Client: I have an antibody Fv, heavy chain HC and light chain LC, aimed at an Rrf2 family transcriptional regulator from Pseudomonadota, a nitric oxide-sensitive repressor. What are we working with, and how solid is the evidence?

Consultant: Nothing here has been measured in a lab: the structures are computed, and so is every verdict, which rests on how well a structure prediction model rates the interface. Whether any version really binds is unknown. Residues are numbered sequentially along each chain.

Client: Here are the sequences.
Target: MQLTSYTDYSLRALLYIGKNPDRLVTVSEITDHYGVSRNHMVKVVHNLGAHGFIQTVRGKSGGMRLAKKPEEIMIADVVILTEPHMNIQECFSRDTNTCPLIDNCSLMGVLYKARRAFMQVLEEQSLADIL
Starting binder: VH: EVQLVESGGGLVQPGGSLRLSCAASGFTSSIYVDHWVRQAPGKGLEWVAYIITYYRDISYADSVKGRFTISADTSKNTAYLQMNSLRAEDTAVYYCARTDLTDGYTIRPLEQRYFDYWGQGTLVTVSS VL: DIQMTQSPSSLSASVGDRVTITCRASQSIIFRLAWYQQKPGKAPKLLIYSYDTLQSGVPSRFSGSRSGTDFTLTISSLQPEDFATYYCQQGRPSSPTFGQGTKVEIK

Structure prediction before any mutation:
């Protein structure tokens, strides 16, 4: 199981901005630091701003800062916002499932519990915990 | 035309047992959450337990852990609540509820619990 | 468990009034808030889930909003059928909890 690059970029952006609490941070700084696409980062920053994780300031001295305290930004909130799904196996979704054992599959219950445990850890961690 | 009907409530002494049933009809979703929610007389709502049979997921409120067991029989479209070691504080109207889960690519339906459909409730009284 | 604190515990209002009920979570619940209406002797009825999404069949005079861990139910123009008790509910999968309720009474 692998988080998408969109989620990875979202978490990296928040980390970078959070490590620079006393100044505005530009998109170019983040893209230069991580060596990532500006077009992708612009979309990431737009989404984070739209959902109240960052504030943007326009102008030649503009940039970004956190809109919430780092301890108020839970890692699970970002993952839920940015991941399309967390299906570990095809049988998590009946619409995409091709497994013939779907109605009697005890493995499904085990994998669902593993996914729940993964999300529970992320629900208990804030941005402050990983700065 | 969806319907949930609770049964099995009644008067029981402290330390006794009851089994509640929730018969569902008219539902077409293959993935759903069955819940029990209770309301003591003149009081607010308290969630008790849920089961998602598709994912084999069960959870209980701390106030009932070890005493209550939720189960379901999908061939009868019925959920059950086995209540053991009953106490006076368990006196309440017991509602069953169901959430139809949207099967698809999104994460949000699996990351929340809310109660779209409700039965009319069955009264459980625990009194000496 | 996450405590849900509703305010006010009761209010009196007239038909046509704008009514606002608030609910505060003791910690972050993200989007996981639902609102219910309950009339005496009846089961609760879901009004809003995911803090701002109206359940099918719920009149548009009901709306929900969020600011951080503070959530608001608004009835834009109170109708005679809206006199009831209202509950918020946080929907974390492991341990959903309800607020204590807000009784909306006729003035």
How does the starting design sit?

Consultant: In the model it lies across target helices, with neighboring loops at the edge. From CDR-H2, HC Tyr54 and Tyr55 pack on target Met108, and HC Asp57 pairs with target Arg116. From CDR-H3, HC Ile107 packs on target Ile80, Met86 and Met119, while HC Glu111 forms a salt bridge with target Arg115. On the light chain, LC Arg32 and Arg92 both pair with target Glu123. This is the first parent sequence.

Client: The first step combines HC S30H, HC Y55R and LC P93G. How does the binder then compare with the parent sequence?

Consultant: It is predicted to bind far worse, so the parent sequence stays. HC Ser30 hydrogen-bonds to target Arg94, and LC Pro93 only grazes target Arg116. HC Tyr55 packs on target Phe92, Met108 and Tyr112. With the mutations, the model finds no placement it trusts. A likely contributor is the charged Arg replacing an aromatic ring on that largely nonpolar patch, though the three changes can't be separated.

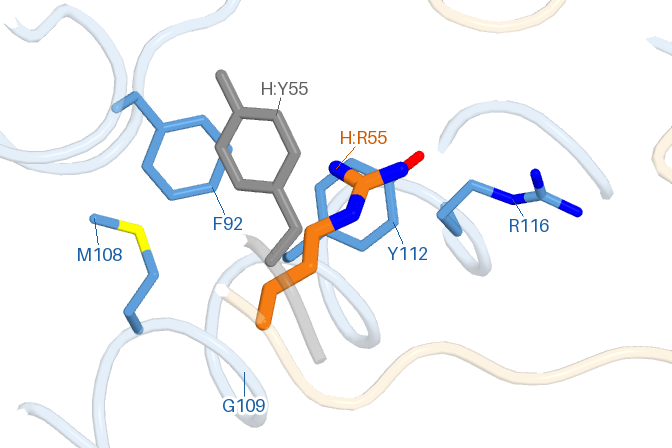
HC Y55R laid onto the earlier pose, with the old side chain gray, the new one orange, and target Phe92, Met108, Gly109, Tyr112 and Arg116 blue. Dashes in these pictures mark polar contacts in a single prediction; the description keeps to bonds found in a majority of the models.

Client: The next step puts four mutations in CDR-H3: HC D103A, G104D, L110Y and E111N. Do they make the binder stick better?

Consultant: No, the prediction is much weaker binding, and the parent sequence is unchanged. HC Asp103 sits near target Asp95, a like-charge pairing that Ala removes. HC Gly104 makes only slight contact, and HC Leu110 packs on target Arg115. HC Glu111 matters more on paper: it pairs with Arg115 and packs on target Ile80 and Met119. Asn has no charge to keep that salt bridge, which may be part of why the modelled complex falls apart.

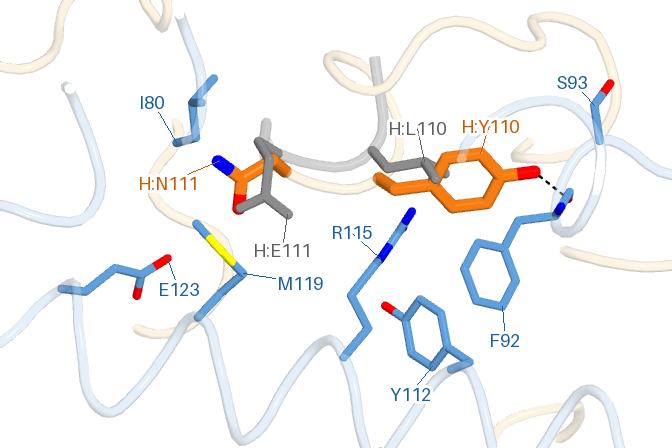
HC E111N and L110Y, with target Ile80, Phe92, Ser93, Tyr112, Arg115, Met119 and Glu123.

Client: Would HC D103W, HC L110E, LC R32N and LC R92K together help or hurt?

Consultant: Hurt, and by a large margin in the prediction; the parent sequence carries on. Trp at HC 103 removes the negative charge near target Asp95, and Glu at HC 110 places an acid where Leu packs on target Arg115. On the light chain, Lys at 92 keeps a positive charge, but Asn at 32 gives up the one facing target Glu123. That loss may contribute, but no reliable pose remains to show which mutation matters most.

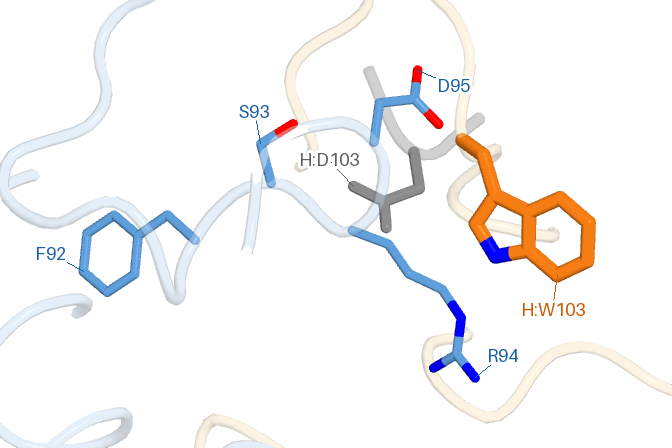
HC D103W, with target Phe92, Ser93, Arg94 and Asp95.

Client: Now HC Y54I, HC I107L and LC S94E. How does this version compare?

Consultant: It is predicted to bind better, and becomes the parent sequence. HC Tyr54 loses its hydrogen bond to the backbone of target Cys91 and its packing on Ile102 and Met108; Ile54 just brushes Cys105. HC Leu107 keeps the contacts of Ile107, including the backbone hydrogen bond with target Pro84. The clear gain is in CDR-L3, where LC Glu94 forms a salt bridge with target Arg116 and a hydrogen bond to Gln120. That new charge pair plausibly helps, though the step doesn't isolate it.

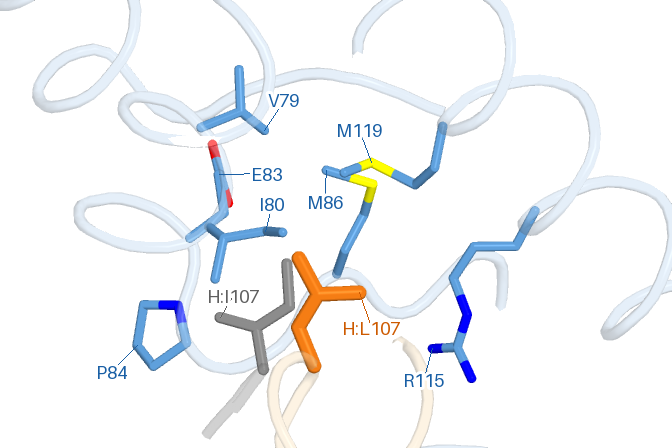
HC I107L, with target Val79, Ile80, Glu83, Pro84, Met86, Arg115 and Met119.

Client: On that new parent sequence, does the set HC Y55V, HC Y105D and LC R32H improve binding?

Consultant: No, it is expected to make binding far worse, and is dropped. HC Tyr55 packs on target Met108, Gly109 and Tyr112, HC Tyr105 packs on Arg94, and LC Arg32 pairs with Glu123. The model can't dock the variant convincingly. Val is much smaller than Tyr and probably covers less of the helix surface, but the other two mutations could share the blame.

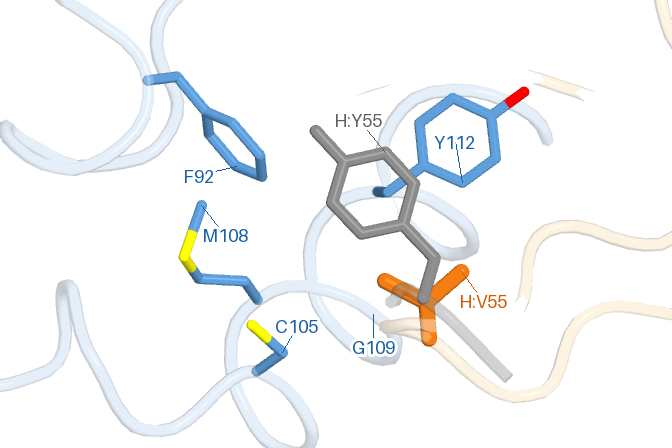
HC Y55V laid onto the earlier pose, with target Phe92, Cys105, Met108, Gly109 and Tyr112.

Client: Would HC Y105V, LC F31R and LC R92Y help or hurt?

Consultant: Hurt, with a large predicted loss, so the parent sequence holds. HC Tyr105 packs on target Arg94 and LC Phe31 on Ile80. LC Arg92 forms salt bridges with target Glu123 and Glu124, although it also sits near the like-charged Arg116. Tyr can't replace those salt bridges, a plausible part of the loss. The confident pose disappears here too.

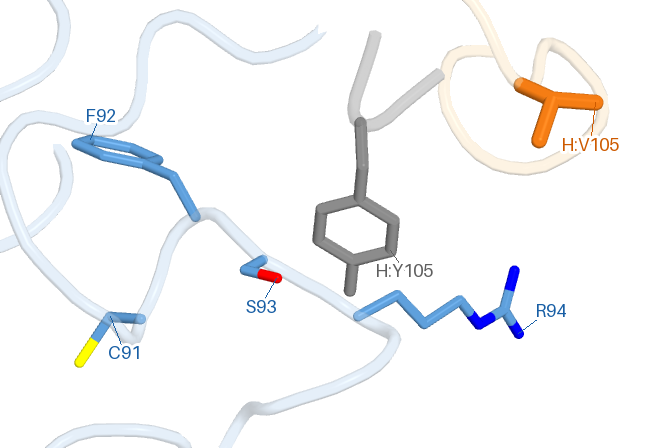
HC Y105V laid onto the earlier pose, with target Cys91, Phe92, Ser93 and Arg94.

Client: The next set looks gentler: HC I54L, HC Y105F and LC R32Q. How does it compare with the parent sequence?

Consultant: It is predicted to bind far worse, and isn't kept. Leu for Ile is a small change at a position that hardly meets the target, and Phe keeps the aromatic ring of HC Tyr105. Gln at LC 32 is polar but uncharged, so it can't form the salt bridge with target Glu123. That is the most obvious chemical loss, though the model's lack of a settled pose leaves the cause open.

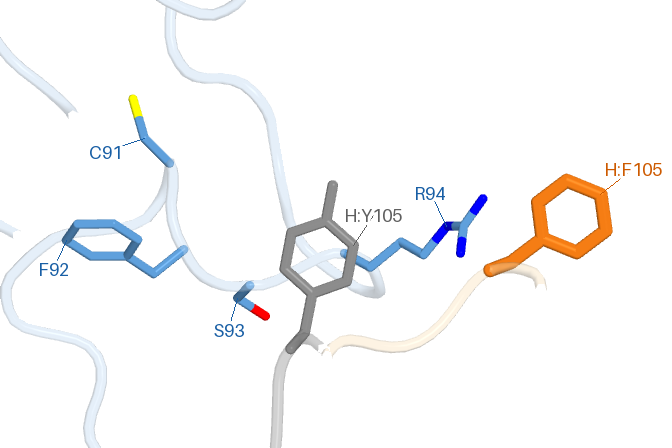
HC Y105F laid onto the earlier pose, with target Cys91, Phe92, Ser93 and Arg94.

Client: Does combining HC D57R, LC I30L and LC R32N make the binder stick better?

Consultant: No, the model expects much poorer binding, and the parent sequence remains. HC Asp57 packs on target Lys113, and LC Ile30 on Met74, Ala76 and Asp77, a setting where Leu is a modest swap. LC Asn32 again lacks the charge that pairs with target Glu123, which may weaken this edge. The computed interface is too uncertain to divide the loss among the three.

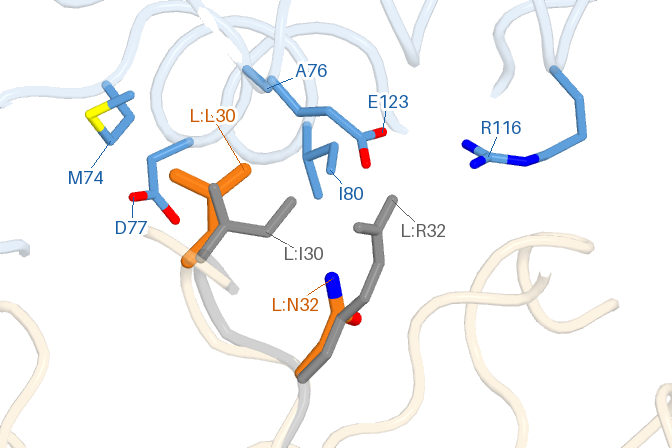
LC I30L and R32N laid onto the earlier pose, with target Met74, Ala76, Asp77, Ile80, Arg116 and Glu123.

Client: Here is a single mutation in CDR-H3: HC R113K. Help or hurt?

Consultant: Hurt, by prediction, though the pose survives; Arg stays in the parent sequence. Both Arg and Lys hydrogen-bond to target Tyr112 and both are positively charged. The listed contacts don't explain the drop, but because the mutation stands alone, the predicted preference for Arg belongs to this position.

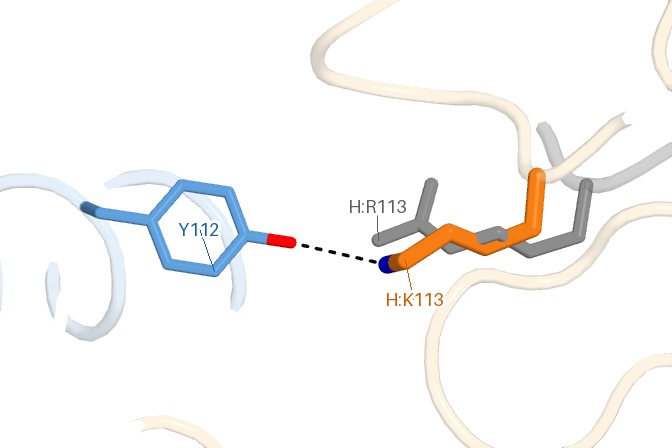
HC R113K, with target Tyr112.

Client: Another single mutation, HC I52L in CDR-H2. How does the binder compare?

Consultant: It is predicted to bind better, so Leu52 enters the parent sequence. Ile and Leu are equally greasy and both pack on target Tyr112. Elsewhere, a hydrogen bond from the backbone of HC Thr102 to target Arg94 is lost. The contacts offer no clear reason for the gain, but it can be credited to this mutation.

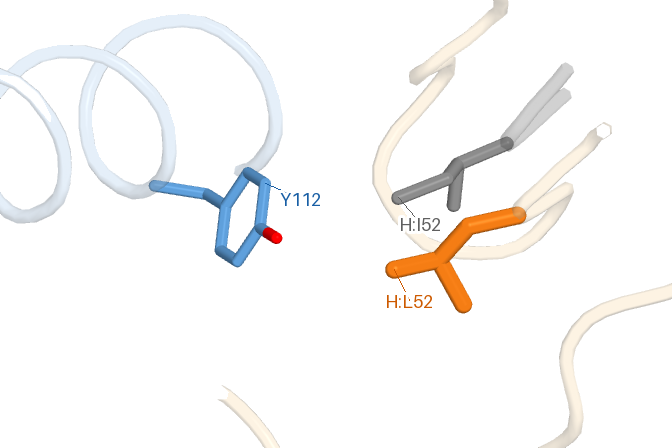
HC I52L, with target Tyr112.

Client: Next come HC R56Q, G104L, Y105G and P109E. Do they improve binding?

Consultant: Yes, improved binding is predicted, and all four are carried forward. HC Arg56 gives up a hydrogen bond to target Ser106, while Gln56 packs on Cys105. HC Tyr105 packs on target Phe92 and Arg94; Gly105 barely reaches His85. Beside it, the new Leu104 packs on Phe92, Ser93 and Arg94, so its larger side chain may make up for the lost ring. HC 109 has no steady contact before or after. The gain belongs to the set, not to any one mutation.

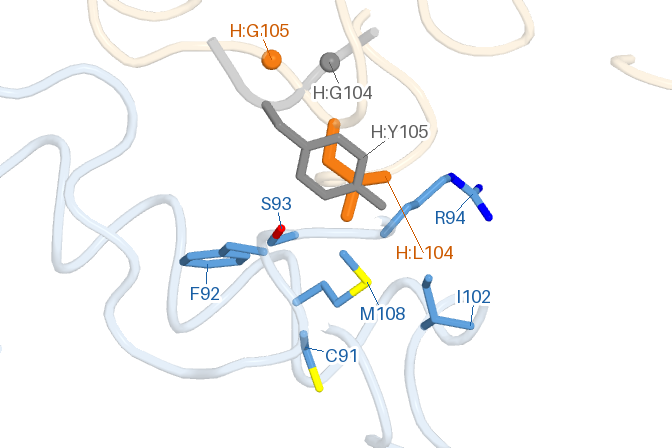
HC Y105G and G104L, with target Cys91, Phe92, Ser93, Arg94, Ile102 and Met108.

Client: Would HC R108F, LC S28V, LC F31I and LC E94A help or hurt this parent sequence?

Consultant: Hurt, according to the model, and the set is rejected. HC Phe108 packs on target Leu81 instead of Ile80, and LC Val28 touches the target as lightly as Ser28. LC Ile31 keeps the packing on Ile80 and the hydrogen bond from its backbone to Asp77. LC Ala94, however, loses the salt bridge with target Arg116, a likely contributor that this mixed step can't prove.

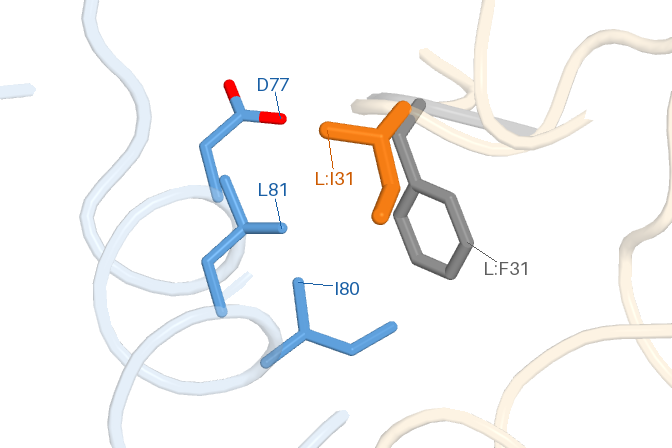
LC F31I, with target Asp77, Ile80 and Leu81.

Client: How does the binder compare after HC T53M, HC L107N and LC P93Q?

Consultant: Far worse in predicted binding, so nothing changes in the parent sequence. HC Thr53 has no steady contact, and LC Pro93 packs on target Arg116. HC Leu107 packs on target Ile80, Glu83, Met86 and Met119. Polar Asn is a poor match for the greasy part of that site, which may help explain why the model loses its grip on the pose.

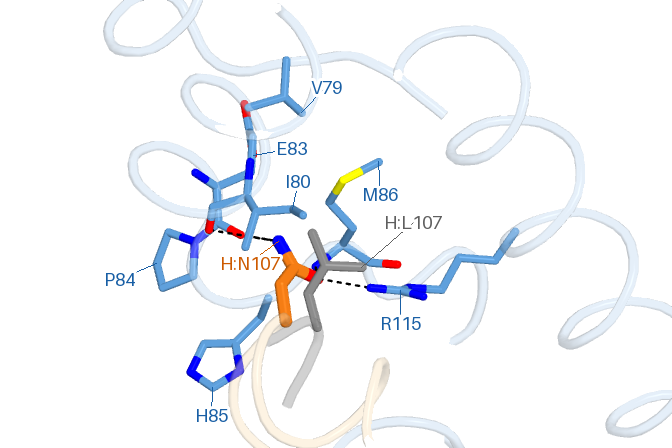
HC L107N, with target Val79, Ile80, Glu83, Pro84, His85, Met86 and Arg115.

Client: Does the set HC I31W, HC Y55V, HC D103L and LC F31N make the binder stick better?

Consultant: No, binding is predicted to be much worse, and the parent sequence stands. This time there is a pose to read, but it has shifted. HC Trp31 gains packing on target Phe92, Ile102 and Met108, and HC Leu103 removes the like charge near Asp95. Against that, HC Val55 loses Phe92 and Met108, and LC Asn31 barely meets Ile80. The smaller Val may leave a gap that Trp doesn't repair, but the shift blurs any single cause.

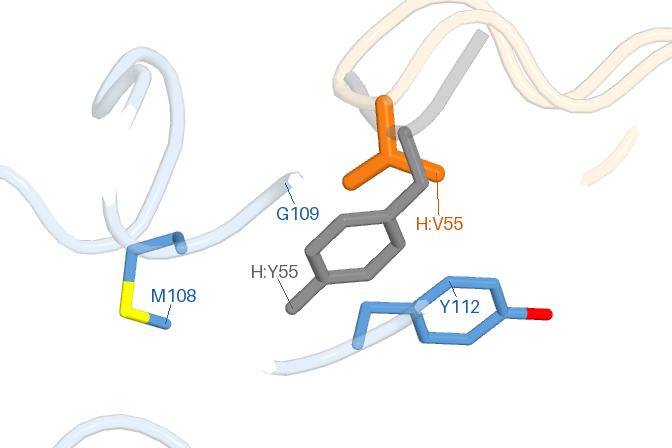
HC Y55V, with the old binder laid onto the new pose and target Met108, Gly109 and Tyr112.

Client: Would HC I54F, on its own, help or hurt?

Consultant: Neither, really: predicted binding stays about level, and Ile54 is retained. Ile and Phe are both nonpolar and both pack on target Met108, which fits the flat result.

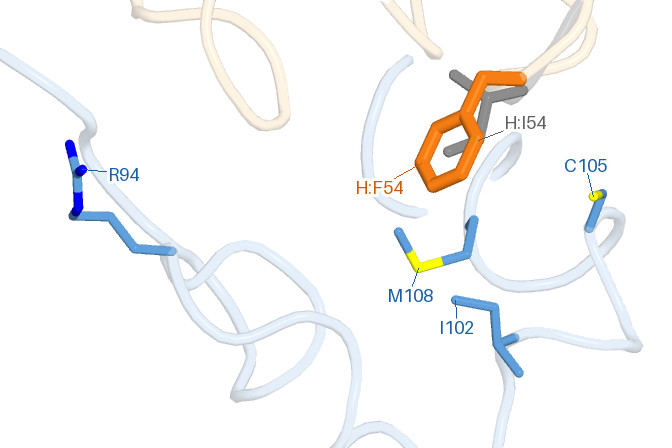
HC I54F, with target Arg94, Ile102, Cys105 and Met108.

Client: And HC T53S, also alone?

Consultant: Binding is predicted to be comparable, so Thr53 stays. Neither side chain has a steady contact with the target, in keeping with so small an effect.

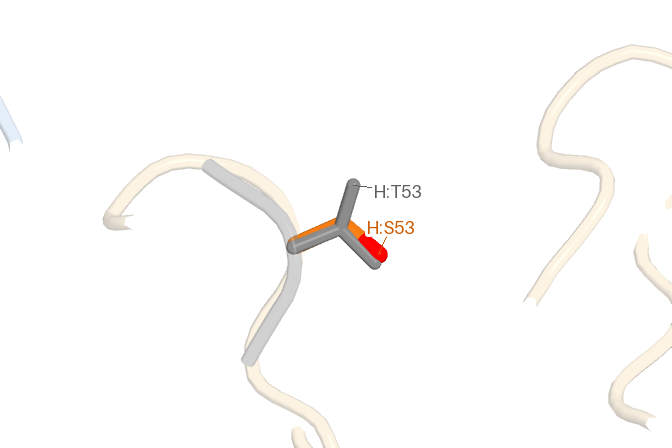
HC T53S, with no target residue close enough to be drawn.

Client: Where does that leave the design?

Consultant: The overall best is the parent sequence that came out of the step with HC R56Q, G104L, Y105G and P109E. It also carries HC I52L, Y54I and I107L, and LC S94E. It is predicted to bind far better than the starting design, with moderate confidence in the modelled interface.
Final binder: VH: EVQLVESGGGLVQPGGSLRLSCAASGFTSSIYVDHWVRQAPGKGLEWVAYILTIYQDISYADSVKGRFTISADTSKNTAYLQMNSLRAEDTAVYYCARTDLTDLGTLRELEQRYFDYWGQGTLVTVSS VL: DIQMTQSPSSLSASVGDRVTITCRASQSIIFRLAWYQQKPGKAPKLLIYSYDTLQSGVPSRFSGSRSGTDFTLTISSLQPEDFATYYCQQGRPESPTFGQGTKVEIK

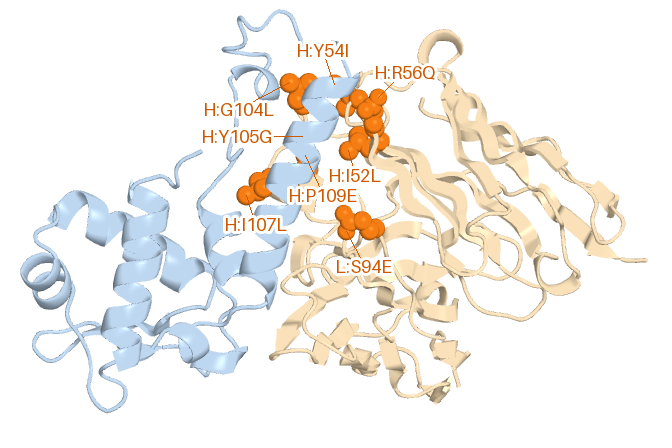
The whole final complex, with the target pale blue, the binder pale orange, and side chains that differ from the start as orange spheres.

Client: So what does this target want from a binder?

Consultant: The predictions favor a greasy center flanked by well-placed charges. At HC 55, keep the large aromatic Tyr against target Phe92, Met108 and Tyr112; every set with Arg or Val there fares far worse. At HC 107, favor Leu against Ile80, Met86 and Met119, and avoid polar Asn. HC 54 accepts Ile or Phe equally, and HC 52 prefers Leu to Ile.

On the light chain, keep Arg at 32 and 92 facing target Glu123. Sets with Asn, His or Gln at 32 all do far worse, as do those with Lys or Tyr at 92. Glu at LC 94 suits target Arg116, and HC Glu111 also supplies a negative charge to the target's arginines. HC 113 favors Arg over Lys, even though the contacts don't say why.

HC 104 and 105 are best considered together: Leu followed by Gly appears in a better set, whereas changing Tyr105 while Gly104 remains appears only in far worse ones. Near target Asp95, removing the like charge of HC Asp103 never brings a predicted gain. Apart from the single mutations at HC 52, 53, 54 and 113, these lessons come from combined changes, so they are leanings rather than proof.